# Tuning a minibinder against a Spy/CpxP family chaperone

The target was a Spy/CpxP family protein refolding chaperone from Xanthomonadales.

Target sequence: MIRRSLLALTLVAGLTSAHHAVAGPFFNRVQAPSAQELGLDASQQAAWEQIQAQTLAFRKATLSSIEAELAETRVALADPDVDLRAIGADYQTIALTALMEQRQLRDQRLAFYDSLNPSQQAQVRGFLIQATEQAERALQAIAVLQGRD

Starting binder: SLASLIRLLAKFSSPPAVIMVAAWLIDDDDDDDEPVDAVIDIVSGGRDISEDDRRTLRRQLRGLFSVLYWL

This is the structural model for those sequences.
């Protein structure tokens, strides 16, 4: 199932989500409401699509930067005089850059949320409530796995 | 691949740091579970998990990634 093709699969998931909302916690994953479920007008949809395009570009650029640095690390580690602190600083720079960019994207997503009407906002909060419930379960499961008696 | 990166980061970083990076980089629209399974393997210490438990944890972790990504 390819999620990058948003329109048809999102509509089907929306219809099945109404049915599966009664069975809610048994879905394979929690999904944000689609543009159609939110009733986005053309301007809202364009703004959201721009944010999503920037998010994809961020993910691709960040992954590419890490892969390039790993290739350089592999070469550098063959040298017995390698400067491990310099290598670590490069990874630190990548991580800090990614954090800054992710925060900028988050600010854009939250500004988009602020632009929604109250009914649209409530749908987004409904998704976030469900995601938070799953997050709480994930943390409980992780604690059990790492602290097993 | 992203799954390979996640596994490599686990050698140098704590599980919470790995989870944060995963939340930023995993595309929720992608149906490839390999990156999520990498996180599961890290937090489980590589121990065998039933297929039912793995499926449940994938759903739960994707919820966590969504919270961390949005907020």
């Amino acid at each position: 199932m390819i999620r990058r093709s948003l329109l048809a699969l999102t509509l089907v998931a929306g219809l099945t989500s109404a049915h599966h909302a009664v069975a809610g916690p048994f879905f394979n994953r929690v999904q944000a409401p689609s543009a159609q479920e939110l009733g986005l007008d053309a301007s809202q949809q364009a703004a959201w699509e721009q944010i999503q395009a920037q998010t994809l570009a961020f993910r691709k650029a960040t992954l590419s930067s890490i892969e390039a640095e790993l290739a350089e690390t592999r070469v550098a580690l063959a040298d017995p005089d390698v400067d491990l602190r310099a290598i670590g600083a490069d990874y630190q720079t990548i991580a800090l850059t990614a954090l800054m960019e992710q925060r900028q994207l988050r600010d854009q997503r939250l500004a988009f949320y602020d632009s929604l009407n109250p009914s649209q906002q409530a749908q987004v909060r409904g998704f976030l409530i469900q995601a938070t419930e799953q997050a709480e379960r994930a943390l409980q499961a992780i604690a059990v796995l790492q602290g097993r008696d | 691949s992203l799954a390979s990166l996640i596994r490599l980061l686990a050698k140098f970083s704590s599980p919470p740091a790995v989870i944060m990076v995963a939340a930023w980089l995993i595309d929720d629209d992608d149906d490839d579970d390999e990156p999520v399974d990498a996180v599961i393997d890290i937090v489980s210490g590589g121990r065998d998990i039933s297929e039912d438990d793995r499926r449940t944890l994938r759903r739960q972790l994707r919820g966590l990634f969504s919270v961390l990504y949005w907020l």

All structures and effects on binding described here were computed, and none has been tested experimentally.

## Helix 4 and the loops

Compared with the starting design, the binder carrying D31L, L57N and R62E showed a large loss of predicted affinity. No reliable bound arrangement emerged. Loop residue D31 had made no consistent contact, while on helix 4, L57 had grazed target A141 and L145 and R62 had lain against target R29. Glutamate might seem a better neighbor for that arginine, but its effect could not be separated from the others.

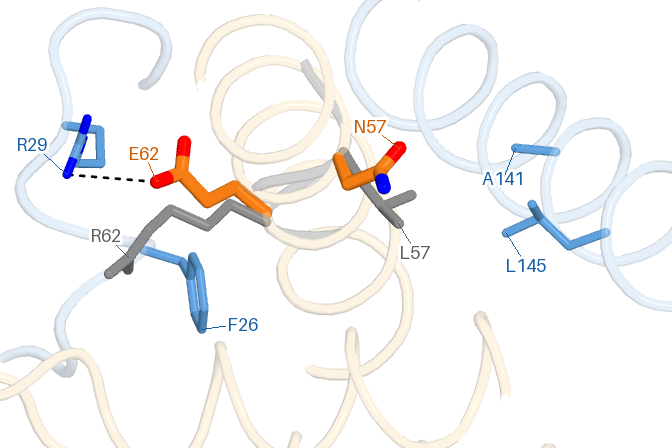
R62E and L57N near target R29, A141 and L145, with old side chains gray, new ones orange and target residues blue. Only one of the repeated predictions is pictured each time, with dashes for its possible hydrogen bonds; some don't hold up in repeat predictions, and the text doesn't count them.

The modeled interface after L64I, on helix 4, was plausibly less stable. Isoleucine kept leucine's packing on target A135 and A138 and added L139, so the local contacts did not explain the decline. Its branching near the backbone may have suited the helix less well.

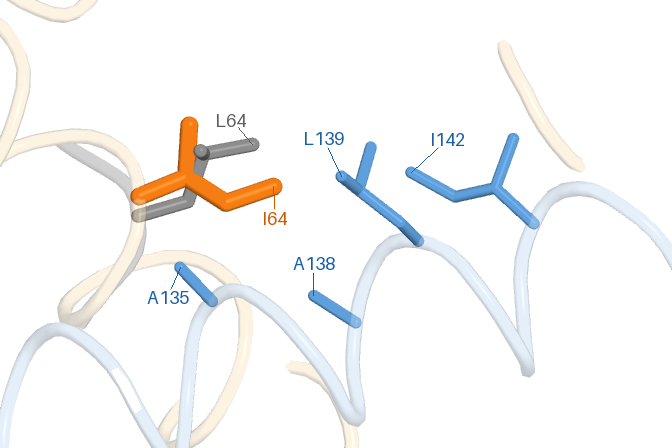
L64I beside target A135, A138 and L139.

The predicted effect of D29Q with Y69E on affinity was beneficial. In the loop, Q29 hydrogen-bonded to target Q31, where aspartate had found no lasting partner. On helix 4, Y69 had hydrogen-bonded to target T55 and R109, whereas glutamate formed salt bridges with target R59 and R109, a natural match for that basic patch. This variant became the working design.

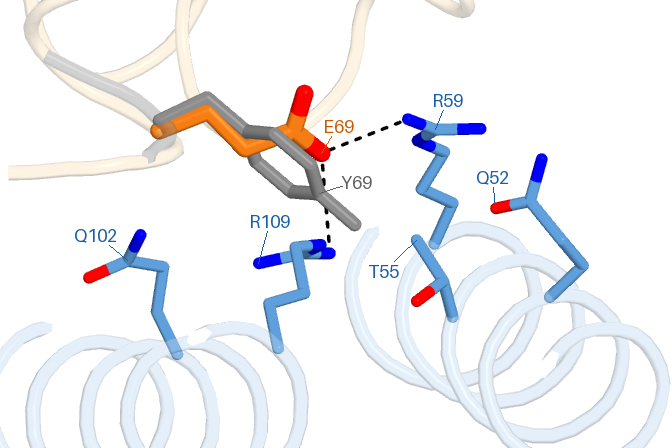
Y69E among target T55, R59, Q102 and R109.

Relative to the new working design, the binder carrying Q29D and E69N showed essentially no change in predicted affinity. D29 lost the bond to target Q31, and N69 exchanged the salt bridges for a hydrogen bond to target Q102. Those salt bridges were apparently dispensable, with a small polar residue serving about as well. Q29 and E69 stayed.

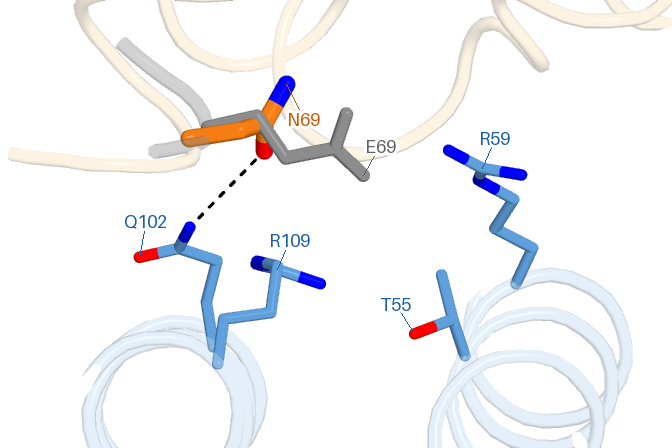
E69N with target R59, Q102 and R109.

After V43M, R47D and L71W, the interface was predicted to be far less stable. The binder could no longer be placed with confidence. V43, on helix 3, had packed against target I142, loop residue R47 had formed a salt bridge with target D149, and the terminal L71 had bonded through its backbone to target R103 and R106. Charge reversal or added bulk could each have been responsible.

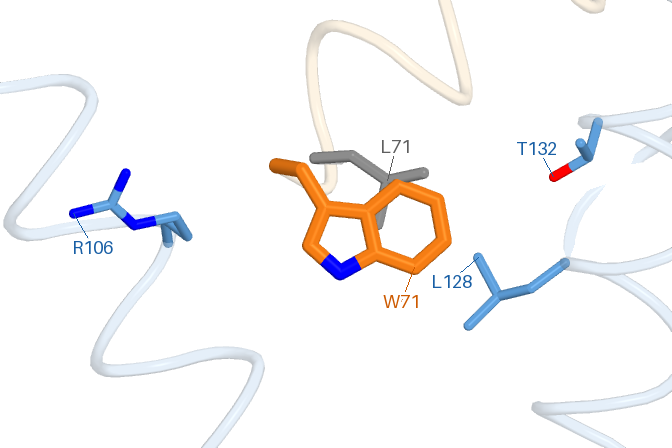
L71W near target R106, L128 and T132.

For the loop substitution D28P, the computed effect on affinity was favorable. Proline only brushed target R59, and aspartate had done little more. Elsewhere, binder P15, W24 and L25 gained packing on target Q146, A95 and L63, respectively, while other packing was lost. Proline may have helped by restricting the loop's shape, and it was carried forward.

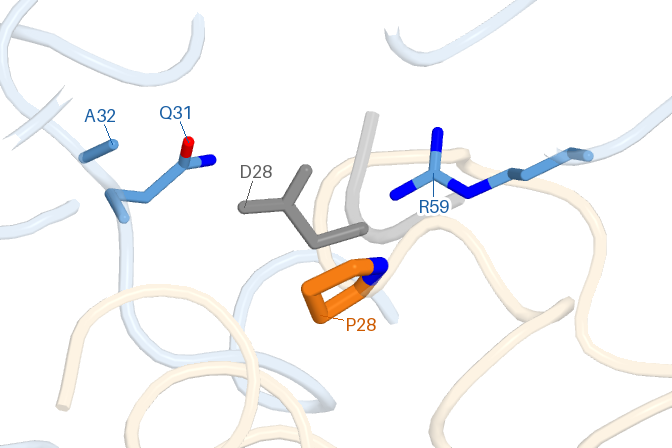
D28P near target Q31, A32 and R59.

Against that working design, the variant with L64R, V67A and E69R suffered a large drop in predicted affinity. It yielded no trustworthy complex. L64 had rested on target A135 and L139, V67 on A131, T132 and A135, and E69 had paired with target arginines. Putting charge on a nonpolar patch, shrinking a packing residue and facing arginine with arginine were all plausible liabilities.

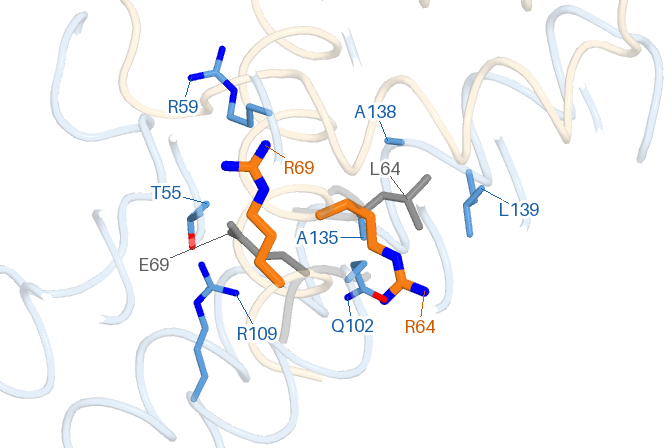
E69R and L64R with target R59, R109, A135 and L139.

## The hydrophobic faces of helices 2 and 4

With V21W, W24F and S66I, the modeled interface was plausibly more stable. On helix 2, V21 had hardly reached target I66, but tryptophan packed against I66, I94 and A95. F24 kept target F58, A98 and L99, giving up A95 and adding Q102. On helix 4, isoleucine replaced serine's glancing contacts with packing on target V30, F127 and A131. Fuller coverage of nonpolar surface was the likely benefit, though no substitution could be credited alone. All three joined the working design.

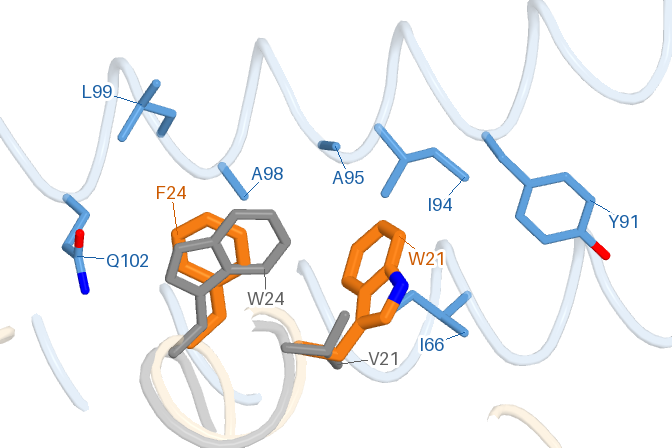
W24F and V21W against target I66, I94, A95, A98 and L99.

L68R, on helix 4, had no appreciable expected effect on affinity. Leucine and arginine alike only skimmed target Q102, suggesting a peripheral site that tolerated charge. Leucine was retained.

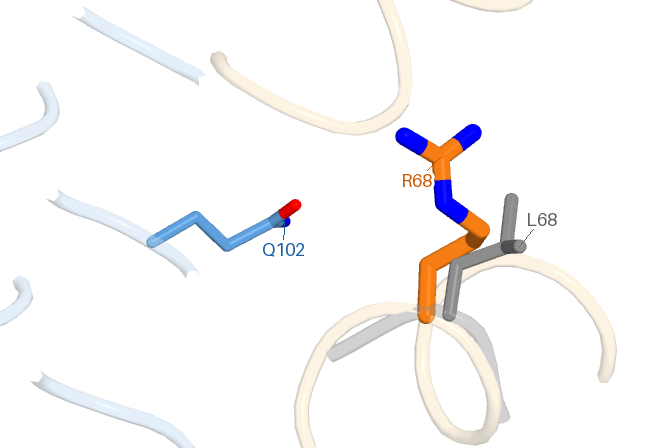
L68R beside target Q102.

In comparison to the working design, the binder carrying F24P and V67P showed a steep loss of predicted affinity. P24 kept target F58 and Q102 but lost A98 and L99, while P67 kept A131 but lost T132 and A135. Proline lacks the amide hydrogen needed within a helix, so distortion probably compounded the lost packing.

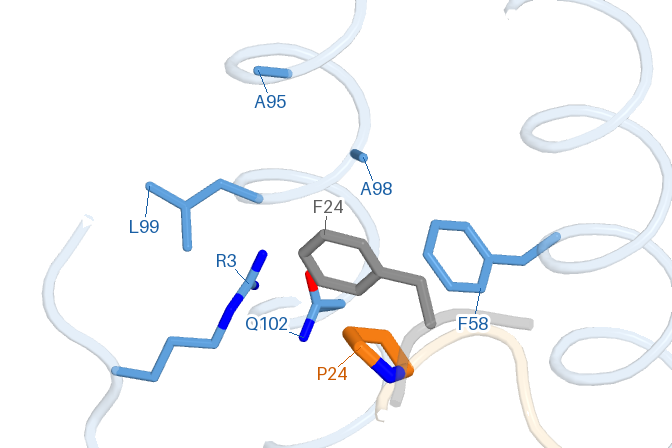
F24P with target F58, A98, L99 and Q102.

The interface after L57M, on helix 4, was predicted to be about as stable as before. Methionine packed on target L145, which leucine had only grazed, but binder L64 lost contact with target A138. The changes may have offset each other, and the substitution was not kept.

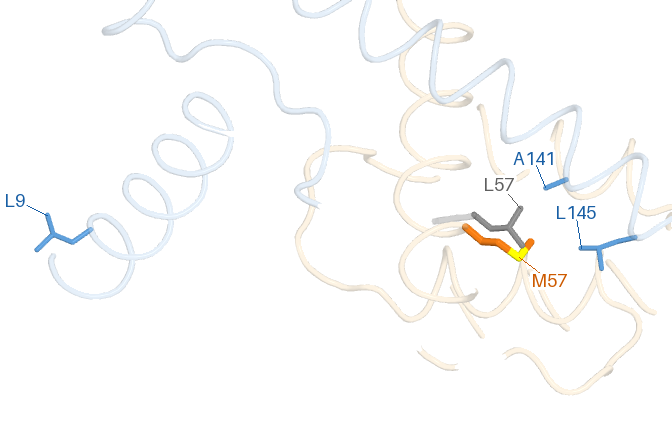
L57M near target A141 and L145.

The expected effect of L25I, R47K and L68R on affinity was negligible. On helix 2, I25 held target T62 and L63 but lost I66. K47 lacked arginine's hydrogen bond to the backbone of target L145, and R68 stayed peripheral. Binder V43 gained packing on target I142 and L145, possibly compensating. The working design stood.

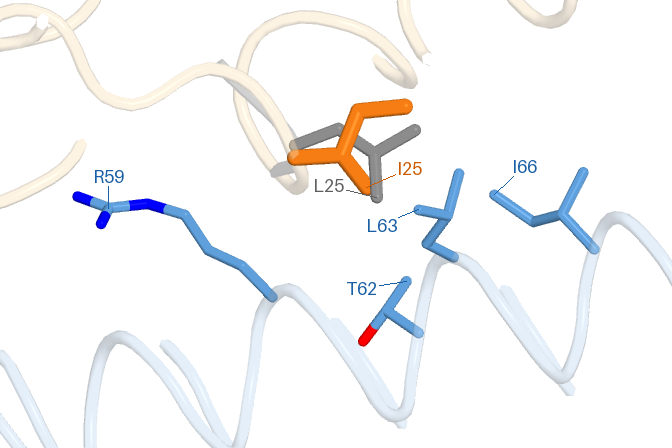
L25I against target T62, L63 and I66.

The variant with F24W, D53T and L71I roughly matched the working design in predicted affinity. W24 covered phenylalanine's patch plus target A95, suggesting that either ring suited it. Position 53, on helix 4, had no persistent contact with either side chain, and the backbone bond at 71 shifted from target R106 to R103. None was adopted.

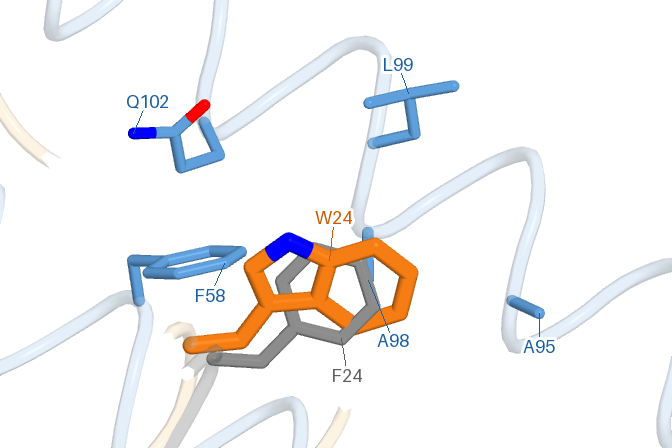
F24W among target F58, A95, A98 and L99.

## Around the target's arginines

Following P28Y and E69M, the modeled interface was plausibly less stable. Like proline, Y28 made only slight contact with target R29 and R59. M69 packed on target Q102 but could not form glutamate's salt bridges. Since asparagine had been tolerated there, lost charge alone seemed an incomplete explanation. A nonpolar side chain among arginines, or a looser loop, may have contributed.

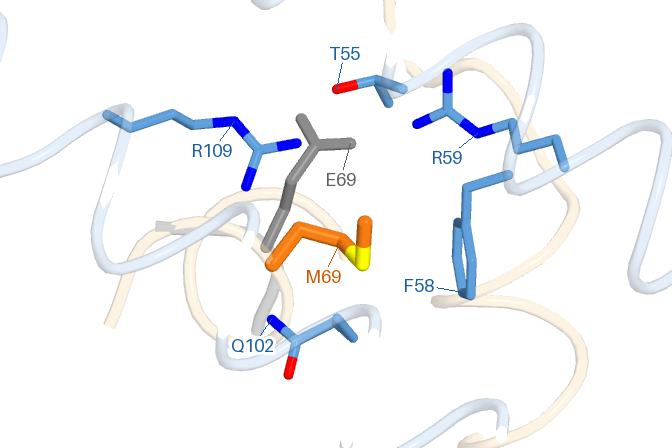
E69M with target R59, Q102 and R109.

Together, Q60V and L64F on helix 4 had a detrimental predicted effect on affinity. V60 kept glutamine's contacts with target R137 and A138 and added Q134, while F64 retained target A135 and L139 but lost A138. As with isoleucine, leucine's shape may have fitted better, although valine, a poor helix former, could have shared the cost.

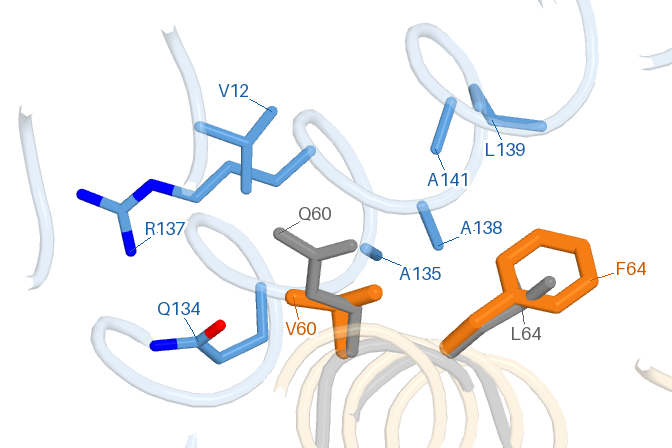
Q60V and L64F along target Q134, A135, R137, A138 and L139.

Compared with the working design, the binder carrying R59P on helix 4 showed little change in predicted affinity. Arginine had packed on target N28, R29 and Q134 and hydrogen-bonded to Q134, whereas proline touched only N28. The contacts did not explain this tolerance of a helix breaker. Arginine remained.

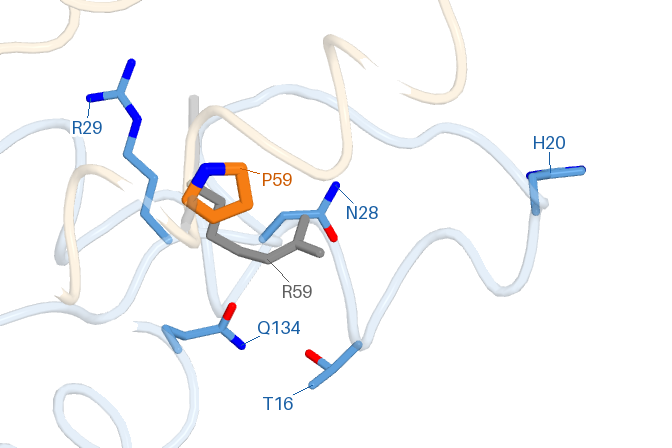
Binder R59P near target N28, R29 and Q134.

After W21L, R47K and Q60E, the interface was predicted to be less stable. L21 lost tryptophan's hold on target I66, I94 and A95, and K47 lost the bond to target L145. E60 contacted target Q134, R137 and A138 without forming a salt bridge. Because R47K had been tolerated in another combination, the missing tryptophan was the likeliest cause, though Q60E was not excluded.

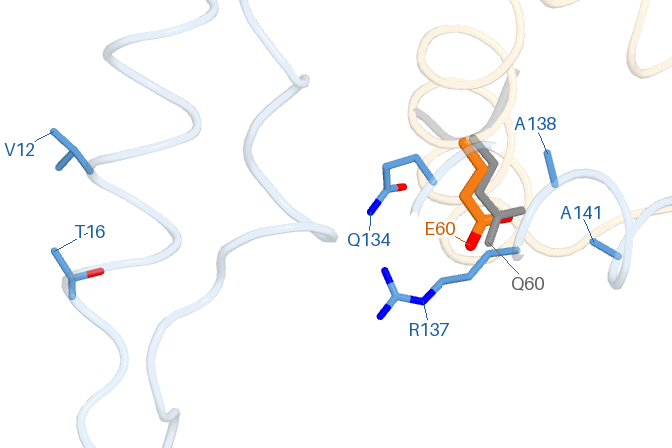
Q60E beside target Q134, R137 and A138.

## What this target wants

The best design combined V21W, W24F, D28P, D29Q, S66I and Y69E. Its interface was modeled with confidence, and its predicted binding was far better than that of the starting design.

Final binder: SLASLIRLLAKFSSPPAVIMWAAFLIDPQDDDDEPVDAVIDIVSGGRDISEDDRRTLRRQLRGLFIVLEWL

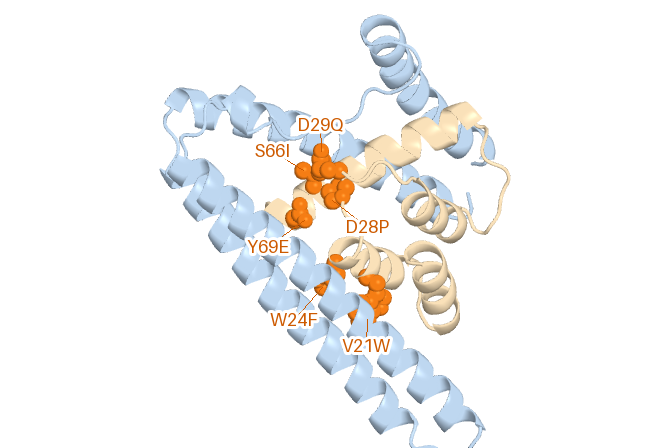
The final complex, with the target pale blue, the binder pale orange and side chains that differ from the start as orange spheres.

The predictions favored broad hydrophobic coverage. On helix 2, that meant tryptophan at 21 for target I66, I94 and A95, an aromatic ring at 24 for target F58, A98 and L99, and leucine or isoleucine at 25. On helix 4, it meant L64, I66 and V67 against the target surface from F127 to L139. Binder W70 and the leucines of helix 1 also packed in the final model but were never varied.

Facing target R59 and R109, the predictions favored glutamate or asparagine at binder position 69, with proline at 28 in the loop. Binder positions 53, 59 and 68 appeared permissive, and 57 accepted methionine. They argued against isoleucine at 64 and, on evidence from combined substitutions only, against other replacements there, shrinking W21 or V67, arginine or methionine at 69, and proline at the helical packing positions 24 and 67.